Designing a nanobody against FlaR

Our target is FlaR, a bacterial DNA topology modulation protein. The site we address combines loops around a lysine- and arginine-bearing pocket with an adjoining helical surface rich in aromatic residues.

The target sequence: MKIQIIGYSGSGKSTLAKTLANHYNLPLLYLDAVNFYDNWQERTFEEKNAIVEKFLNDNPDGWVIDGNYSNIGKRRFEESDITIFLNYNRFYCYKMAKQRFKENKNKKRESCPCIETFDLGFRWWILYQSRTNKRRKKHIENLNKTKNIKLTFKNRKQLEKYLRKNNILN

The starting nanobody, 118 residues long: QVQLQESGGGLVQAGGSLRLSCAASGSIYGGYESGWYRQAPGKEREFVAAINSEGSTDYADSVKGRFTISRDNAKNTVYLQMNSLKPEDTAVYYCAVLVYDDGGKSYWGQGTQVTVSS

In silico complex, binder last:
């Protein structure tokens, strides 16, 4: 079972990815941790692709991958059995990202090797720059590369209903 | 560490042109979005233009058709060509590099002054 999770910043992609990886006992890759190493240092494009390619080759029987980064490890979209799009409202994502920043102040998250900020650039990204028609179309294109199961959730309630129906969430 | 250095600001008459440059140094390799923001005296910083890693651009309505953002990946440099400048374009212009997916970081330059005289 090969699961790809995409969605807007602040939608909870990494939390869902961990939940699914634990439930199905699958290896997990966070693309933020591929893109960055310590102190927001970006890897080269070749290094990022090599990490994703190695992960895919090492785990032919299944995996969970979290992240949008559509220009990295493109093979994952074609190999996925399930792609989940967290298509949440921009203001909800903003609220959740703000709350997560407050709760994790000066701490690293498992999904990212860097201390998160909630600066003006990130706020503008959540509300506007990540929400362009071109970026929305790209998410839909990536969702449609999965041939088996394509799932879109517009809010947390829909996601939780699905997880309970499938005995993933109690 | 990523460091950003803006250049190309100055004084220009209304109707004139300027080209801003933003050179990035450090571990940043094109998987990011770059942009220009500006702040006029007594106002909040506002979005001007952005270019993503695939070359797609976006502009504030107030600058569409007059300003052009571009990027030279080989030089790790982003440009803002500003034509048909107006007094209301007077501001400090900031370069930003936005490295986001689910979380992320923004990097900002120190700013460069653009003054458009009537």
């Amino acid at each position: 079972m090969k699961i790809q999770i995409i969605g807007y910043s602040g939608s909870g992609k990494s939390t869902l990815a961990k939940t699914l990886a634990n439930h199905y006992n699958l290896p997990l890759l966070y693309l933020d941790a591929v893109n960055f190493y310590d102190n927001w240092q970006e890897r080269t494009f070749e290094e990022k692709n090599a990490i994703v390619e190695k992960f895919l080759n090492d785990n032919p029987d299944g995996w969970v991958i979290d992240g949008n980064y559509s220009n990295i490890g493109k093979r994952r979209f074609e190999e996925s059995d399930i792609t989940i799009f967290l298509n949440y409202n921009r203001f909800y994502c903003y609220k959740m990202a703000k709350q997560r920043f407050k709760e994790n102040k000066n701490k690293k998250r498992e999904s990212c090797p860097c201390i998160e900020t909630f600066d003006l650039g990130f706020r503008w990204w959540i509300l506007y720059q990540s929400r362009t028609n071109k970026r929305r179309k790209k998410h839909i294109e990536n969702l449609n590369k999965t041939k088996n199961i394509k799932l879109t959730f517009k809010n947390r309630k829909q996601l939780e209903k699905y997880l309970r129906k499938n005995n993933i969430l109690n | 560490q990523v460091q950003l250095q803006e250049s190309g600001g100055g004084l220009v008459q209304a109707g004139g042109s300027l080209r801003l440059s933003c050179a990035a140094s450090g571990s940043i390799y094109g998987g990011y979005e770059s942009g220009w923001y500006r702040q006029a005296p007594g106002k909040e910083r506002e979005f001007v233009a952005a270019i993503n890693s695939e070359g797609s651009t976006d502009y504030a309505d107030s600058v569409k058709g007059r300003f052009t953002i571009s990027r030279d990946n080989a030089k790790n440099t982003v440009y803002l060509q500003m034509n048909s400048l107006k007094p209301e374009d007077t501001a400090v212009y900031y370069c930003a590099v936005l490295v986001y997916d689910d979380g992320g970081k923004s990097y900002w330059g120190q700013g460069t002054q653009v003054t458009v005289s009537s």

Numbering runs sequentially along each chain, without an antibody scheme. Every structure and outcome here is computed, and none is confirmed by experiment. Each variant carries one binder substitution and is compared with the working design, the best so far.

1. We begin in CDR2 with D58F, where the aspartate only grazes target T132. Predicted binding is far better, and this becomes the working design. The phenylalanine lies against target Y128, Q129 and T132, while binder A50, N52 and S53 gain contacts. A nonpolar side chain probably fills space that aspartate leaves unused.

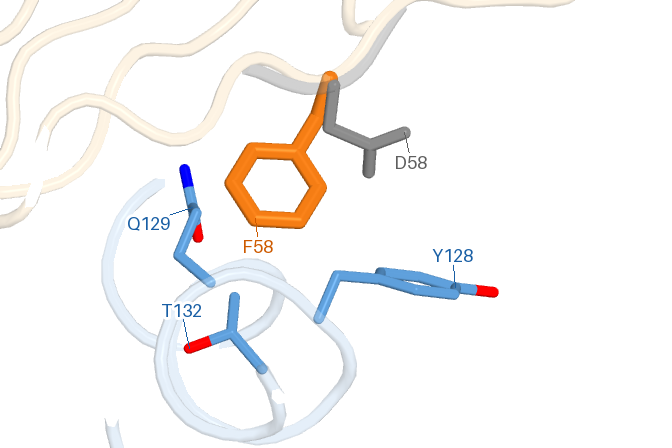
D58F beside target Y128, Q129 and T132, with the old binder overlaid on the new pose, the old side chain gray, the new one orange and target residues blue. The close-ups each come from a single predicted structure, whose polar contacts are dashed; some don't hold up in repeat predictions, and the text doesn't count them.

2. G103E changes a CDR3 glycine that brushes target D32, W40, R100, R109, E116 and F122. In this model the binder is left far worse at binding, so glycine stays. The glutamate forms salt bridges with target R100 and R109 but sits near the acidic D32 and E116, and binder D102 loses its own bridge to R100. Crowding and repulsion may outweigh the new pairings.

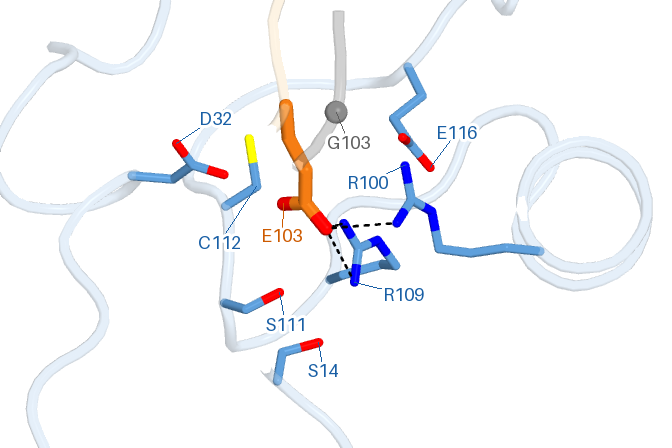
G103E among target D32, R100, R109 and E116.

3. E54D shortens a CDR2 glutamate that hydrogen-bonds to target T132, rests against K134 and R135, and forms a salt bridge with R135. Binding is expected to increase greatly, and we carry D54 forward. The aspartate lies against target K134 and hydrogen-bonds to it through its backbone, while binder N52 adds a hydrogen bond to target Q129. With a salt bridge gone, the contacts do not readily explain so large a gain.

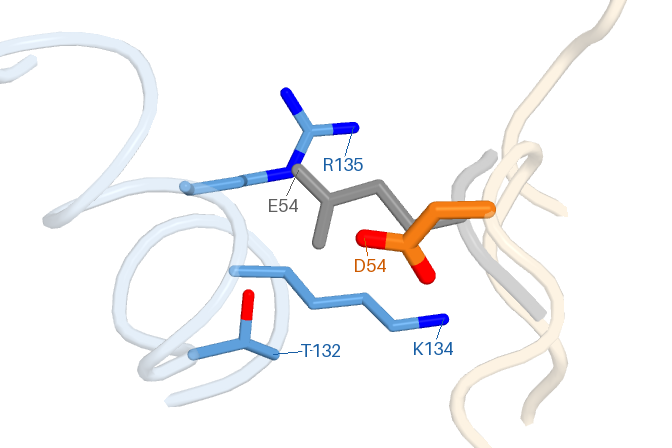
E54D with target T132, K134 and R135.

4. G103N returns to the glycine, whose backbone now hydrogen-bonds to target D32. Predicted recognition deteriorates, and we keep glycine. Asparagine retains that bond, adds others to target D32 and R109, and touches W40 and C112. Since a neutral side chain also does harm, the loop may need glycine's small size or backbone freedom.

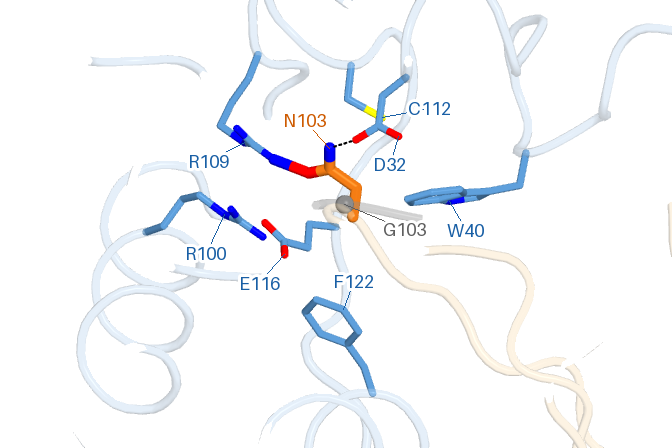
G103N near target D32, W40, R109 and C112.

5. Y29E replaces a CDR1 tyrosine lying along target E42, R43 and T44. The substitution impairs modelled binding and is set aside. Glutamate instead touches target T44 and F45 and hydrogen-bonds to the F45 backbone, which apparently cannot compensate for losing the broad ring.

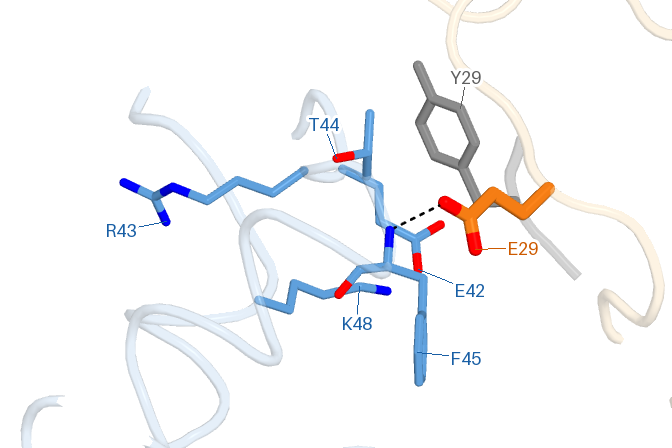
Y29E alongside target E42, R43, T44 and F45.

6. L98I alters a CDR3 leucine resting on target G121. It is expected to lower affinity, so leucine remains. Isoleucine keeps that contact and also reaches target W125, leaving no obvious local cause. Branching close to the backbone might disturb the loop.

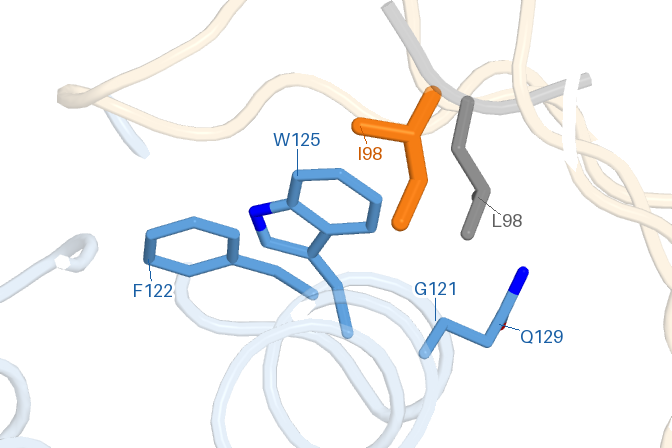
L98I near target G121, F122 and W125.

7. Y29Q puts a neutral amide in place of the tyrosine on target E42, R43 and T44. Its predicted binding is judged worse, and tyrosine stays. Glutamine still touches target E42 and T44 but misses R43. Taken with Y29E, this suggests that losing the ring matters more than adding charge.

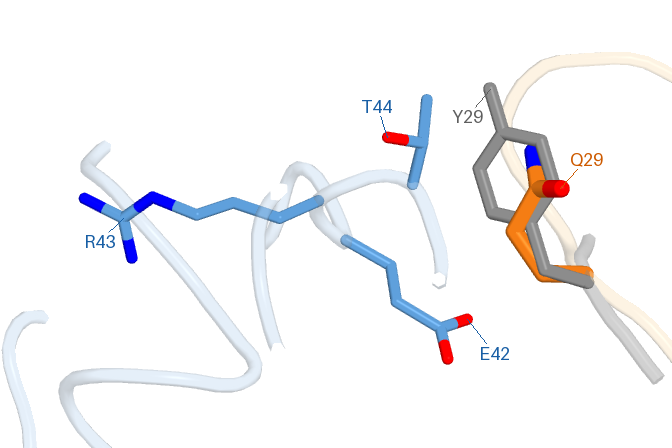
Y29Q with target E42, R43 and T44.

8. S106R replaces a CDR3 serine that hydrogen-bonds to target D119 and the backbone of F122. The binder appears far worse at binding in the model, so we retain serine. The complex cannot be placed reliably, leaving no new contacts to interpret. Arginine may simply be too large here, despite the nearby acid.

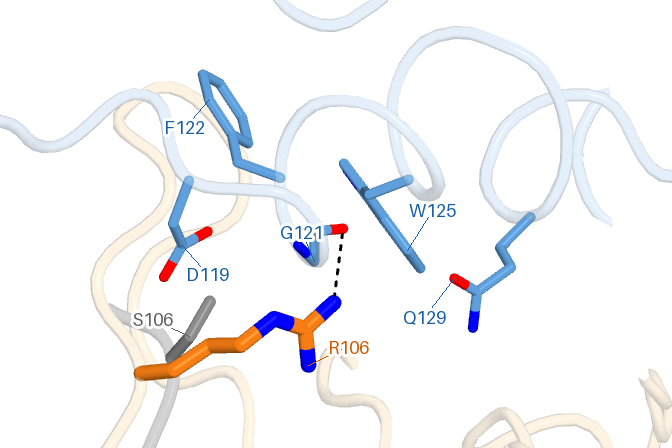
S106R with target D119, G121, F122 and W125.

9. I28V trims a CDR1 isoleucine that scarcely reaches target E42. Binding is expected to stay about level, and the working design is unchanged. Valine makes no consistent target contact, so this position probably contributes little directly.

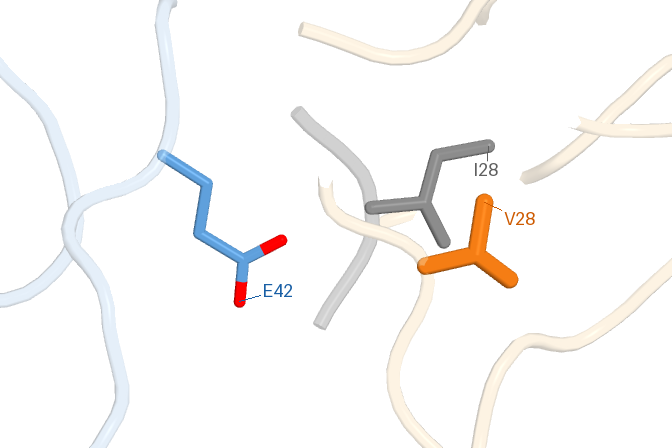
I28V near target E42.

10. E33D shortens a CDR1 glutamate that, in the working design, rests on target W125. Predicted recognition improves, and we adopt D33. Aspartate keeps that contact, hydrogen-bonds to W125 and forms a salt bridge with target R135, while the backbone of binder S34 gains a hydrogen bond to target Q129. The shorter chain seems to position its carboxylate better.

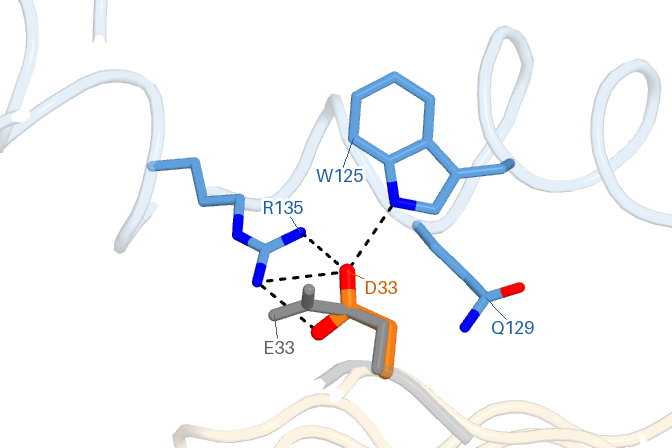
E33D with target W125, Q129 and R135.

11. D101L replaces a CDR3 aspartate that hydrogen-bonds to target N68 and the backbones of N68 and Y69, though it lies near the like-charged target D32. Modelled binding is impaired, so aspartate stays. Leucine only skims target S9, F122 and W125, and binder D102 loses contacts with target S9 and K13. The polar network is probably worth more than relief from repulsion.

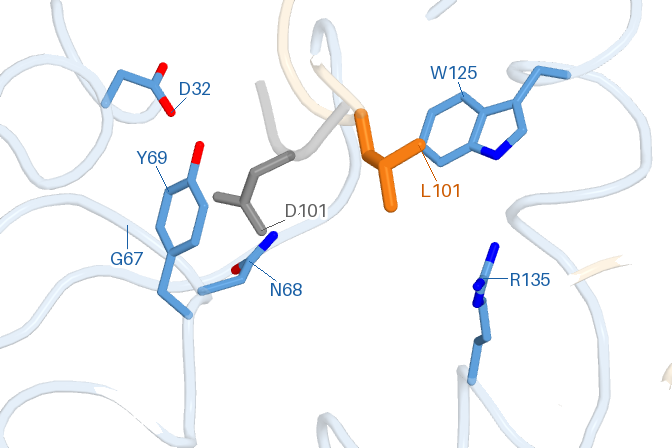
D101L near target D32, G67, N68 and Y69.

12. F58I exchanges the ring lying on target Y128, Q129 and T132 for a branched side chain. It is expected to leave affinity roughly intact, and we keep phenylalanine. Isoleucine still covers target Q129 and T132, though not Y128. Nonpolar bulk, aromatic or otherwise, appears sufficient.

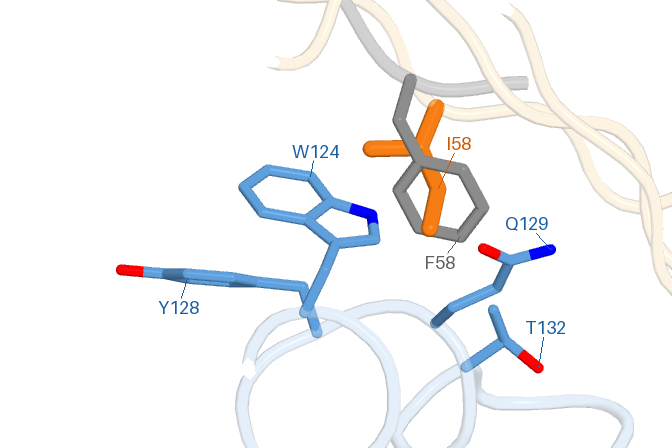
F58I with target Y128, Q129 and T132.

13. S34A removes the hydroxyl from a CDR1 serine whose backbone hydrogen-bonds to target Q129. Predicted binding is about equivalent, and serine remains. Alanine has only marginal contact with Q129, suggesting that neither the hydroxyl nor that bond is essential.

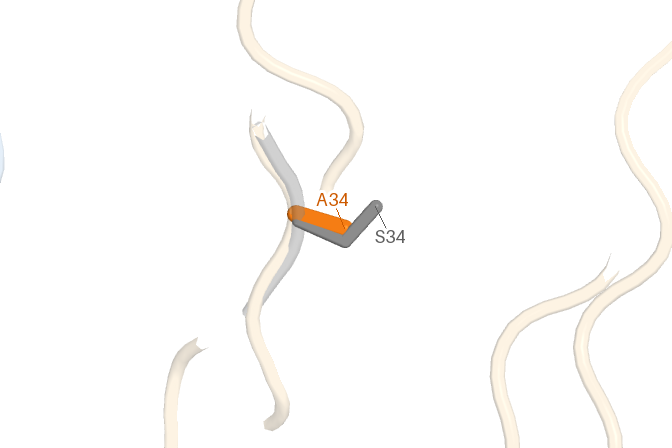
S34A, with no target residue close enough to be drawn.

14. Y29F removes the hydroxyl from the tyrosine, which now rests on target E42. In the model, binding is no better or worse, so the working design stands. Phenylalanine lies along target E42, R43 and T44. Given the glutamate and glutamine results, the ring is probably what counts.

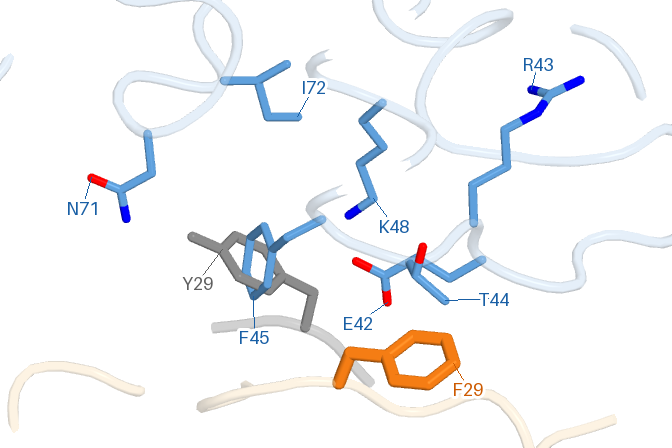
Y29F alongside target E42, R43 and T44.

15. D33Y replaces the aspartate that hydrogen-bonds to target W125 and pairs with target R135. Binding is expected to decrease sharply, and we keep aspartate. Tyrosine still touches W125 but makes neither polar interaction, and binder S34, N52 and F58 lose contacts with target Q129 or Y128. The bulky ring likely unsettles this patch as well as removing its charge pair.

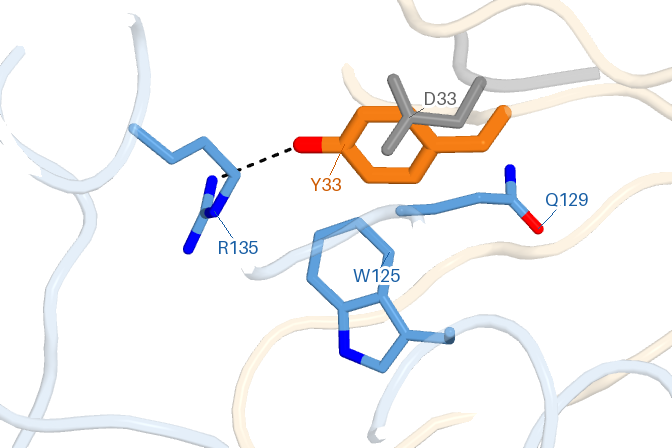
D33Y with target W125, Q129 and R135.

The best design overall combines D58F, E54D and E33D. Its interface is confidently modelled, and it is predicted to bind far better than the starting nanobody.

Its sequence: QVQLQESGGGLVQAGGSLRLSCAASGSIYGGYDSGWYRQAPGKEREFVAAINSDGSTFYADSVKGRFTISRDNAKNTVYLQMNSLKPEDTAVYYCAVLVYDDGGKSYWGQGTQVTVSS

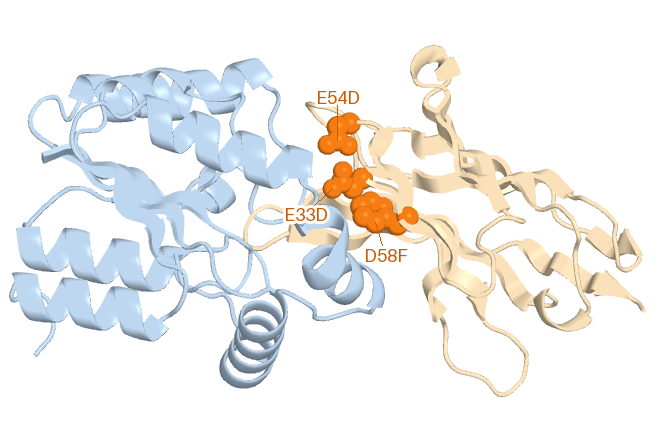
The whole final complex, with the target pale blue, the binder pale orange and side chains that differ from the start as orange spheres.

So what does FlaR want from a binder? Along the helical surface, the predictions favor nonpolar bulk, phenylalanine or isoleucine, at binder position 58, and aspartate over glutamate at 33, facing target W125 and R135, and at 54, beside target K134. Position 29 does best with an aromatic ring near target E42.

In CDR3, they favor keeping L98, the polar D101 against target N68 and Y69, glycine at 103 and the small S106 beside target D119. Binder D102 pairs with target K13 and R100, and binder Y37, R45, F47 and Y100 cover target L120, F122, W124 and W125, although no variant tests these positions. Binder positions 28 and 34 tolerate modest trimming.

The predictions argue against flexible polar side chains at 29, a large ring at 33, isoleucine at 98, leucine at 101 and added bulk at 103 or 106, even where a larger residue offers more contacts.